Engineer: The target is a DUF600 family protein from Gammaproteobacteria.

Target sequence: MDIIEINAKVLALECGALSLEAVVEWADEIILKSEEPDIRLFDVSVAKNKNDAVVALHAFGCSKDPKSVAKEAFNLFVHALENNLTSYENVSQKLYEMSFEPNALLPDDNAKGPMMTYWDELDIANDGIYGDPDKIKNEMLSFLKKHES

Starting binder sequence: MYESMLNRIKNENIRERFIEAVEEVKKGGSESKNALFLEFYKGLDKLLDEGASDEELKELFDIYEEILEEIKEEEAQ

Predicted structure:
């Protein structure tokens, strides 16, 4: 069980990059293959909605390596955006939330600026005020790919 | 014989999942019993969610234990 992976799954669930079904299947697979599965996985396995799954995953604790958590989350975000599992708006909001101290989740120190801005840039462009939404989405996806694990 | 034990499970969805889990146990493998325990745990959670009585929960628990004991007896032979 990798705490970095678990913490990244929380971030992905919260923005729709990972479905409840995918998280339940992940837990079930580990349970079925483990000689003595971690009992906390059973709470994940029976989760009935995303909030219950997030609570169950939080029982495993927080990684002491926030950069690795962010990189893994970016990997999940890229996969989800490329497969239309969630919206750029949802992911951009999560990036904004991840960028703020004291508990910032940055894949490296130079990522903070871009992570803070995509949500507002998309919102402004989608409202027709300034910018091209498709160009911003392409830039965001390229940014995520640059920093993923 | 697993069929008589499985038929005692009143909830059709739980029974079908137990049937599938027993089939996994019959295929073997070191972790195959985990399939049965997983469906038992999910079954208990479902019954609790639906407001099942303590008697109904105990019944499922007893059926699970009987199936597990049958598996252990077959492995010892």
């Amino acid at each position: 069980m990798d705490i970095i992976e678990i913490n990244a799954k929380v971030l992905a669930l919260e923005c729709g990059a990972l479905s409840l079904e995918a998280v339940v299947e992940w837990a079930d697979e580990i349970i079925l293959k483990s000689e003595e599965p971690d009992i906390r996985l059973f709470d994940v396995s029976v989760a009935k909605n995303k909030n219950d799954a997030v609570v169950a995953l939080h029982a495993f604790g927080c990684s002491k390596d926030p950069k690795s958590v962010a990189k893994e989350a970016f990997n999940l975000f890229v996969h989800a955006l490329e497969n239309n599992l969630t919206s750029y708006e949802n992911v951009s909001q999560k990036l904004y939330e991840m960028s703020f101290e004291p508990n910032a989740l940055l894949p490296d120190d130079n990522a903070k600026g871009p992570m803070m801005t995509y949500w507002d840039e998309l919102d402004i462009a989608n409202d027709g005020i300034y910018g091209d939404p498709d160009k911003i989405k392409n830039e965001m996806l390229s940014f995520l790919k640059k920093h993923e694990s | 014989m697993y069929e008589s034990m499985l038929n005692r499970i009143k909830n059709e969805n739980i029974r079908e999942r137990f049937i599938e889990a027993v089939e996994e146990v019959k295929k073997g493998g070191s972790e195959s019993k985990n399939a049965l325990f997983l469906e038992f745990y999910k079954g208990l959670d479902k019954l609790l969610d639906e407001g099942a009585s303590d008697e109904e929960l105990k019944e499922l628990f007893d059926i699970y234990e009987e199936i597990l004991e049958e598996i252990k007896e077959e492995e010892a032979q």

Analyst: All structures and binding effects here are evaluated in silico rather than measured.

Engineer: What does N34V do in the binder's third helix?

Analyst: Predicted affinity decreases. Asn34 hydrogen-bonds to the backbone of target Ile31 and Ser34, which a valine side chain cannot do. That may be the cost, but the candidate has no reliable pose to confirm it. The starting design stays.

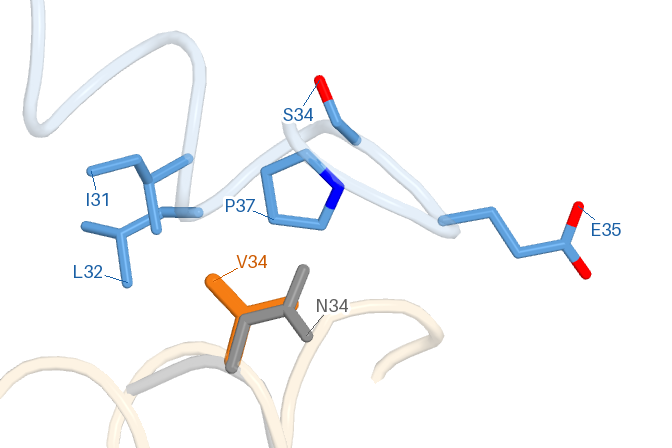
N34V overlaid on the earlier pose, with the old side chain gray, the new one orange, and target Ile31, Ser34 and their neighbors blue. Here and below, any dashes link polar atoms that lie close in one sampled model; the text follows the consensus of the predictions, so the two can differ.

Engineer: And F37V, one turn along?

Analyst: The calculation disfavors it, so it is dropped. Binder Phe37 rests against target Phe42. Valine removes that aromatic pairing, but the candidate cannot be placed with confidence, leaving the cause open.

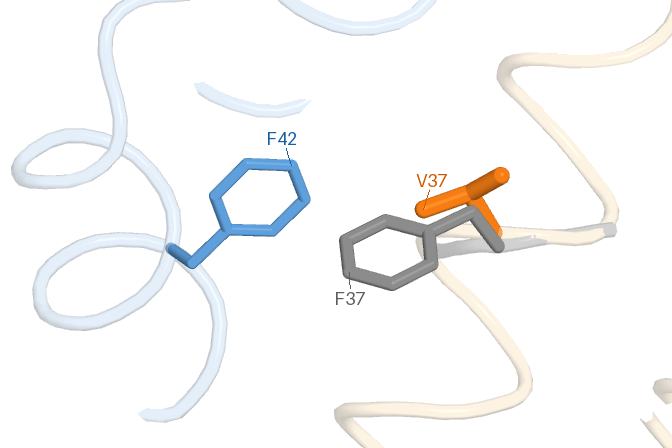
F37V overlaid on the earlier pose beside target Phe42.

Engineer: What about N34V, E56A and I63T together?

Analyst: Computed binding goes up sharply, making this the best design so far. Val34 trades asparagine's hydrogen bonds for close contact with target Ile31, Glu35 and Pro37. Binder Gly29 gains a backbone hydrogen bond with target Glu35, and binder Met1 meets target Arg40. Positions 56 and 63, in the fourth helix, make no lasting target contact before or after, so contacts don't explain why the trio succeeds where N34V alone does not. All three carry forward.

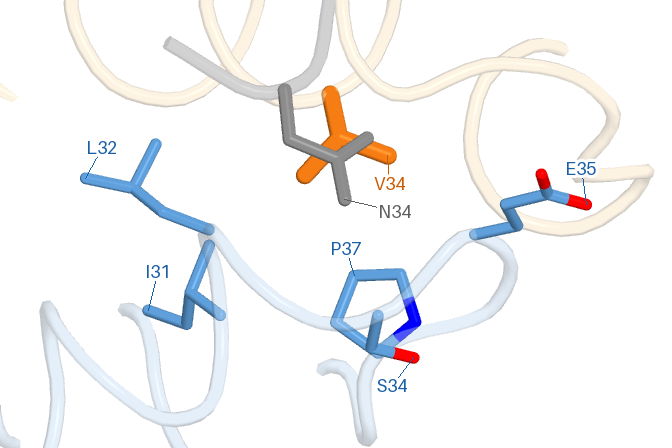
N34V beside target Ile31, Ser34, Glu35 and Pro37.

Engineer: How do A35W, L38M and Y41H fare on that design?

Analyst: They are strongly disfavored by the calculation. In the third helix, Ala35 only grazes the target, but Leu38 sits against target Ile31, Leu32 and Phe42, while Tyr41 covers target Phe42 and Val46 and hydrogen-bonds to Asp43. Afterward the pose shifts and none of the three holds a steady contact. No single substitution can be blamed, and none is kept.

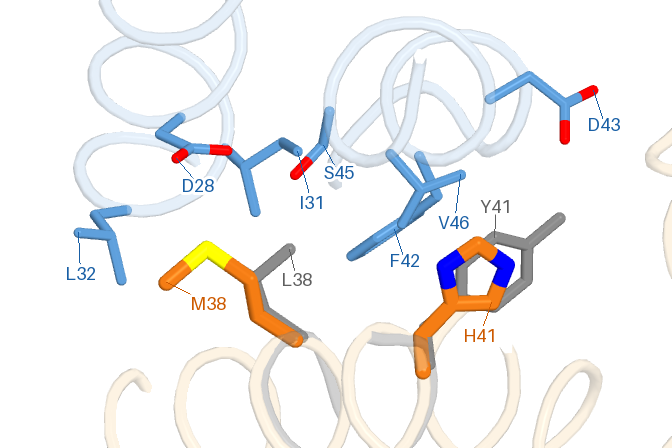
L38M and Y41H with target Ile31, Leu32, Phe42, Asp43 and Val46.

Engineer: What happens with K42Y, in the same helix?

Analyst: Predicted affinity decreases steeply. Lys42 forms a salt bridge with target Asp28 and a hydrogen bond with Ser45. Tyrosine hydrogen-bonds to both and reaches target Val46, but it is neutral, which suggests the positive charge matters here. Lysine stays.

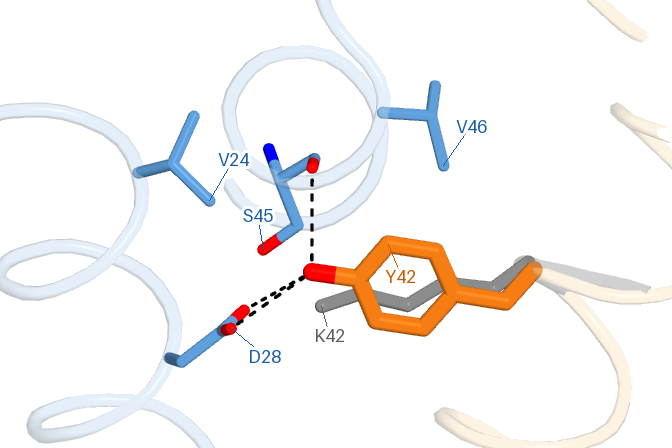
K42Y near target Asp28, Ser45 and Val46.

Engineer: And V34M with F37W and Y41I?

Analyst: Computed binding goes far down, and the set is discarded. Two binder side chains grow beside target Ile31, Pro37 and Phe42, and the hydroxyl that can bond to target Asp43 disappears. Crowding or lost bonding is plausible, but there is no dependable pose to check.

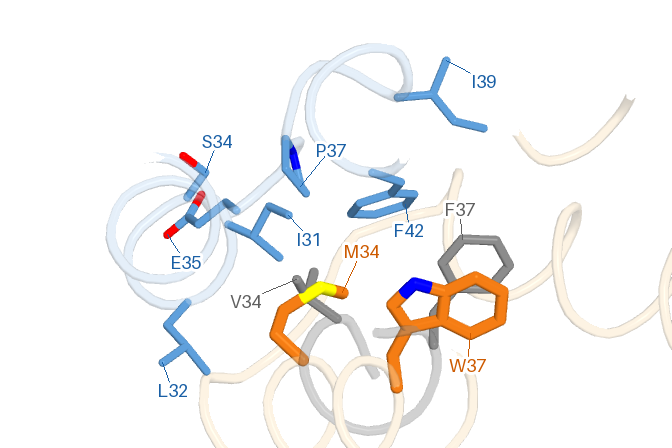
V34M and F37W near target Ile31, Pro37 and Phe42.

Engineer: What does I14L do in the second helix?

Analyst: Predicted affinity is essentially unchanged. Neither isoleucine nor leucine keeps contact with the target, and the two are similar in size and hydrophobicity. Ile14 remains.

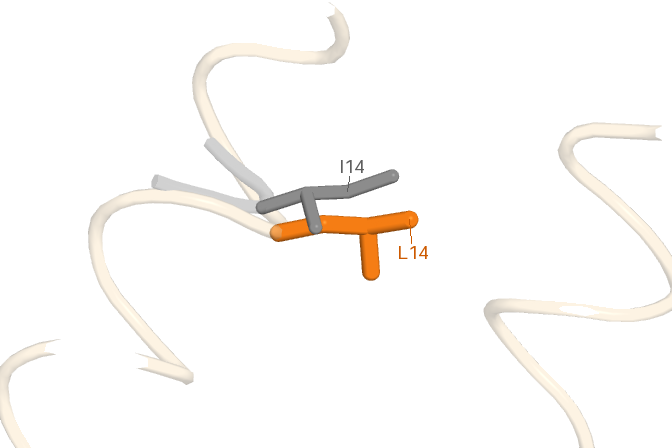
I14L, with no target residue close enough to draw.

Engineer: And V25L, further along that helix?

Analyst: Predicted affinity increases, and Leu25 joins the best design so far. Val25 only brushes target Ile39, whereas leucine reaches target Phe42. The longer side chain probably buries more of that hydrophobic ring.

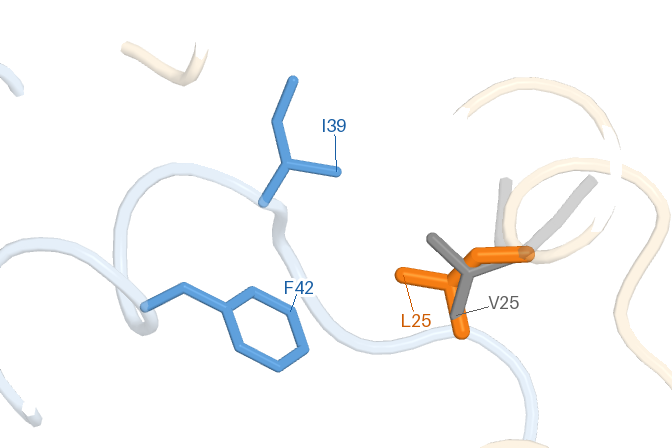
V25L beside target Ile39 and Phe42.

Engineer: How does L38R come out?

Analyst: The calculation heavily disfavors it, so leucine stays. Arginine gains a salt bridge with target Asp28 but gives up leucine's contacts with target Ile31 and Leu32, and binder Lys42 loses its hydrogen bond to target Ser45. An extra charge pair apparently cannot replace the nonpolar fit.

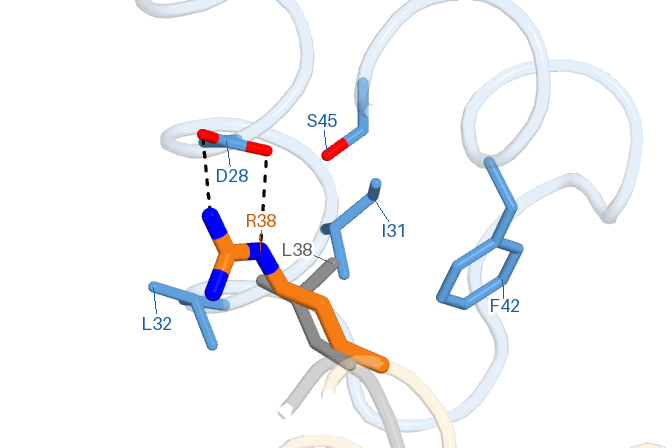
L38R among target Asp28, Ile31, Leu32 and Phe42.

Engineer: What about V34W?

Analyst: Computed binding goes down by a wide margin. Tryptophan reaches target Ile39 and Phe42 and hydrogen-bonds to the Glu35 backbone. However, it loses valine's contact with target Ile31, and binder Leu25 parts from target Phe42. The bulky ring may be displacing better-fitting contacts, and Val34 is retained.

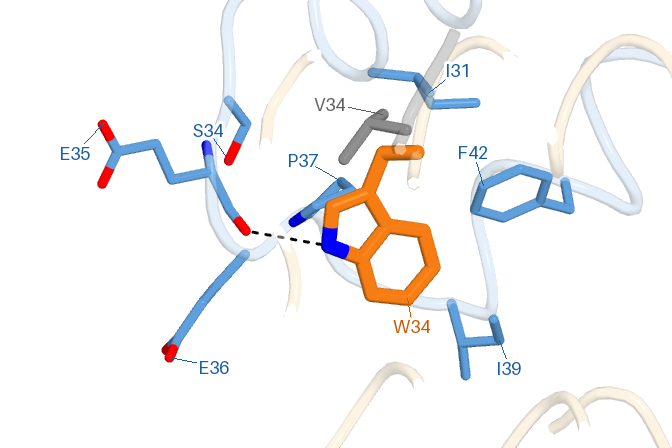
V34W with target Ile31, Glu35, Pro37, Ile39 and Phe42.

Engineer: And F37G?

Analyst: This candidate is favored by the calculation and becomes the best design so far. Glycine gives up most of the contact with target Phe42, but binder Tyr2 gains a backbone hydrogen bond with target Asp43, and binder Lys26 meets target Ile39. Binder Arg8 also no longer sits near the like-charged target Lys48. Removing the side chain entirely may let the binder settle differently, which valine, tried in the starting design, perhaps does not allow.

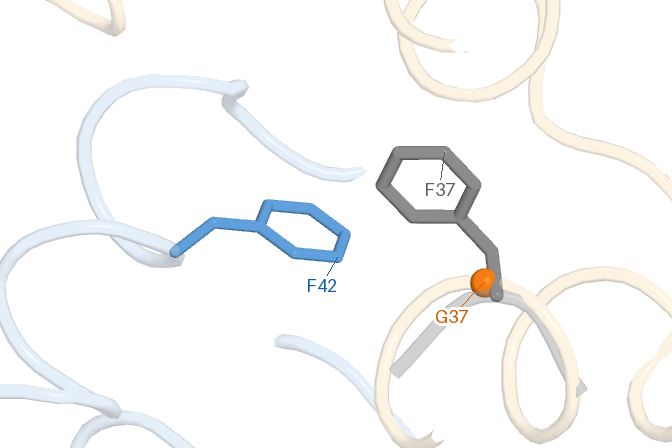
F37G beside target Phe42.

Engineer: What does V34A do from there?

Analyst: It brings a large decrease in predicted affinity. Val34 nestles against target Ile31 and Pro37, while alanine only skims target Ile31 and Ser34. A methyl group seems too small for the space, so valine stays.

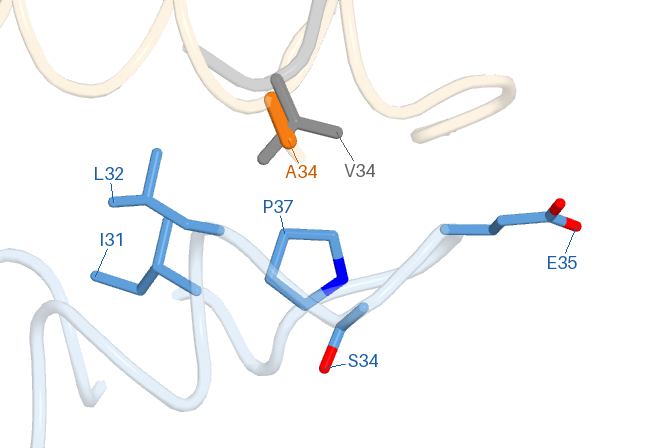
V34A near target Ile31, Ser34 and Pro37.

Engineer: How about G28V, in the loop before the third helix?

Analyst: Computed binding goes down sharply, and glycine is kept. Gly28 lies just within reach of target Glu35, Glu36 and Pro37. Valine might crowd that target loop or strain the binder's own turn, though no trustworthy pose emerges to show either.

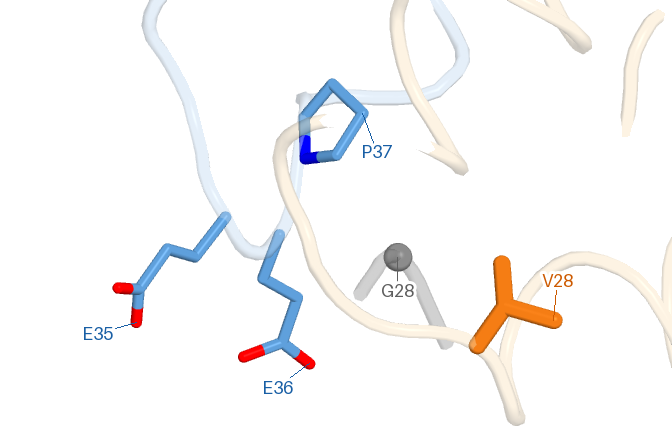
G28V overlaid on the earlier pose near target Glu35, Glu36 and Pro37.

Engineer: And L38M by itself?

Analyst: It is strongly disfavored by the calculation. Methionine keeps leucine's contacts with target Asp28, Ile31 and Leu32 but misses Phe42, and binder Met1 loses target Ile39. Hydrophobicity alone seems insufficient, and leucine's branched shape probably spans this patch better. Leu38 stays.

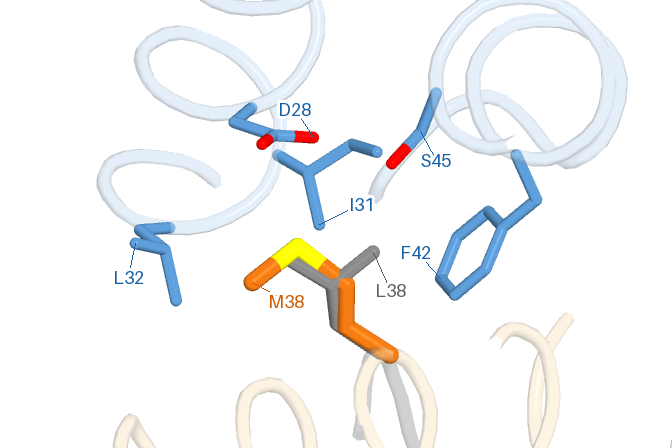
L38M among target Asp28, Ile31, Leu32 and Phe42.

Engineer: What happens with V34K, Y41I and D45R?

Analyst: Predicted affinity decreases greatly, and none is kept. Lysine puts a charge where Val34 meets nonpolar residues, isoleucine cannot make Tyr41's hydrogen bond, and arginine reverses the charge of Asp45, the salt-bridge partner of target Lys48. Any could contribute, but the candidate's placement is uncertain.

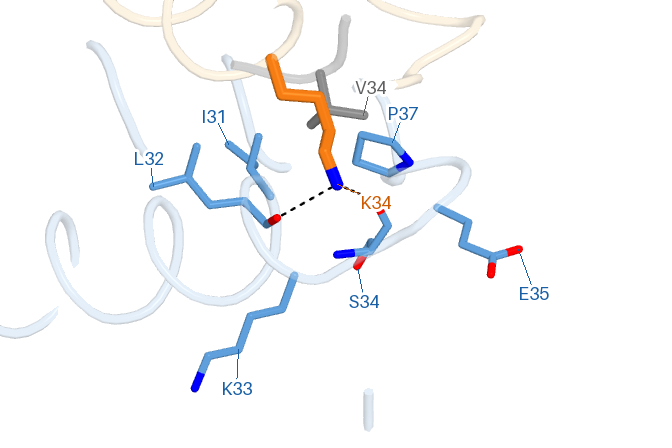
V34K near target Ile31, Glu35 and Pro37.

Engineer: What about Y41L alone?

Analyst: Computed binding goes far down. Leucine still touches target Phe42 but loses Val46 and the hydrogen bond to Asp43, and binder Asp45 also parts from target Val46. Tyrosine, which stays, seems to suit this mixed surface by offering both a broad ring and a polar tip.

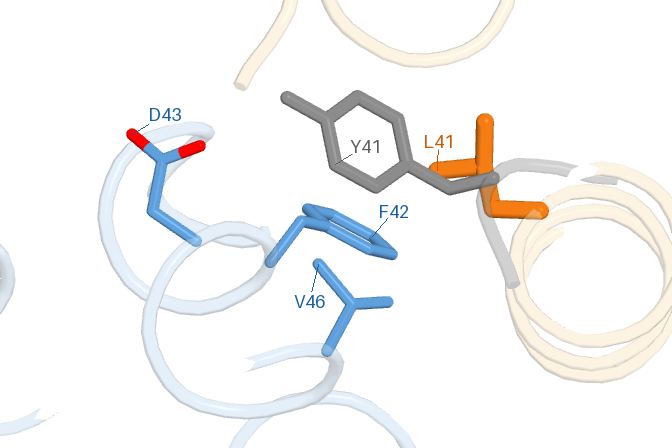
Y41L with target Phe42, Asp43 and Val46.

Engineer: And L25A combined with V34K and D45R?

Analyst: The calculation strongly disfavors the combination, so it is dropped. Alanine shortens the side chain that meets target Ile39 and Phe42, while the new positive charges would face target Ile31, Pro37 and Lys48. With no reliable pose and three substitutions at once, their shares are unknown.

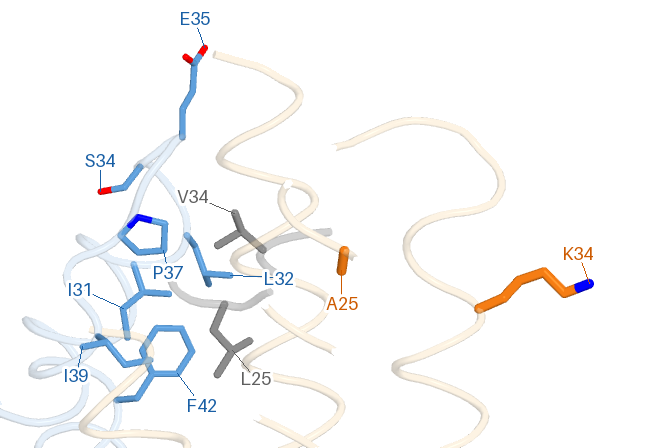
V34K and L25A overlaid on the earlier pose near target Ile31, Pro37, Ile39 and Phe42.

Engineer: How do E31A, V34N and G37F fare?

Analyst: Predicted affinity decreases markedly, and the set is rejected. Binder position 31 only grazes target Leu32 either way. Asn34 regains its hydrogen bonds to the target backbone, and Phe37 again meets target Phe42. Meanwhile binder Tyr2, Lys26 and Leu38 lose target Asp43, Ile39 and Leu32, respectively. The restored local contacts may come at the expense of the wider fit.

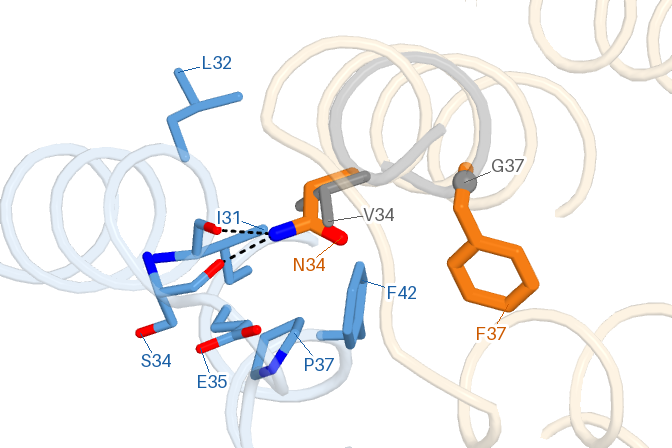
V34N and G37F with target Ile31, Ser34, Pro37 and Phe42.

Engineer: What does G29Y do in the loop?

Analyst: Computed binding goes down steeply, so glycine stays. Gly29 forms a backbone-to-backbone hydrogen bond with target Glu35, which tyrosine scarcely reaches. Binder Tyr2 and Lys26 also lose their links to target Asp43 and Ile39. Glycine probably permits a loop shape that brings the backbones together.

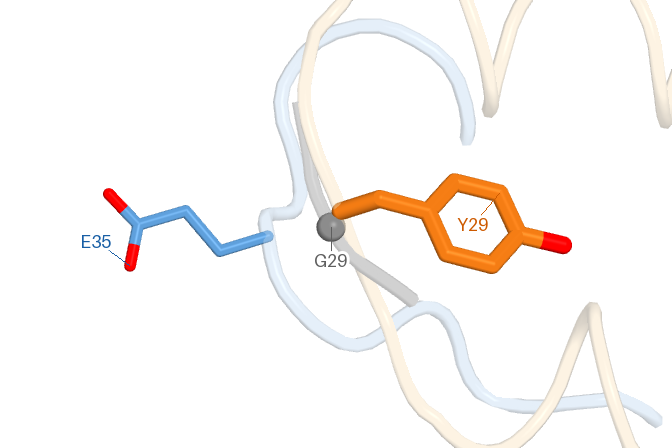
G29Y beside target Glu35.

Engineer: Which design is best overall?

Analyst: The one carrying V25L, N34V, F37G, E56A and I63T. Its predicted affinity is far above that of the start, and its interface is modelled with confidence.

Final binder sequence: MYESMLNRIKNENIRERFIEAVEELKKGGSESKVALGLEFYKGLDKLLDEGASDEALKELFDTYEEILEEIKEEEAQ

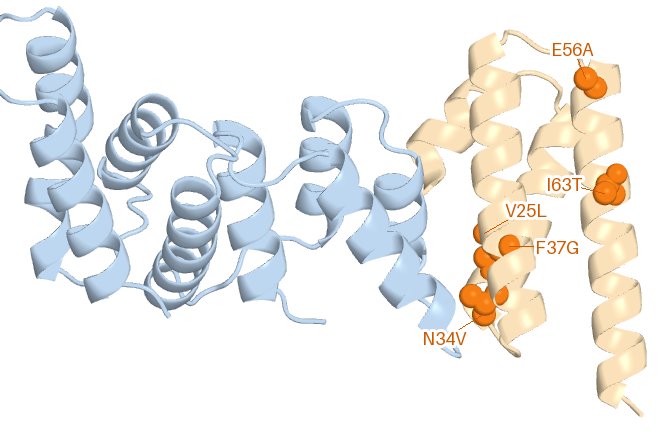
The final complex, with the target pale blue, the binder pale orange and side chains that differ from the start as orange spheres.

Engineer: What does this target want from a binder?

Analyst: The predictions favor closely fitted nonpolar side chains over target Ile31, Leu32, Pro37, Ile39 and Phe42. On the binder, that means leucine at 25 and 38 and valine at 34, although valine's advantage over asparagine appears only with E56A and I63T present. Binder Tyr41 extends that cover to target Val46 while hydrogen-bonding to Asp43.

Around this patch, the favored design matches charges, with binder Lys42 opposite target Asp28 and binder Asp45 and Asp49 opposite target Lys48. Glycine is preferred at binder positions 28 and 29, beside the target's Glu35 loop, and at 37.

The predictions argue against adding side chains to those loop glycines, making position 34 much smaller or larger, or replacing Leu38, Tyr41 or Lys42, even when the replacement offers a new hydrogen bond or salt bridge.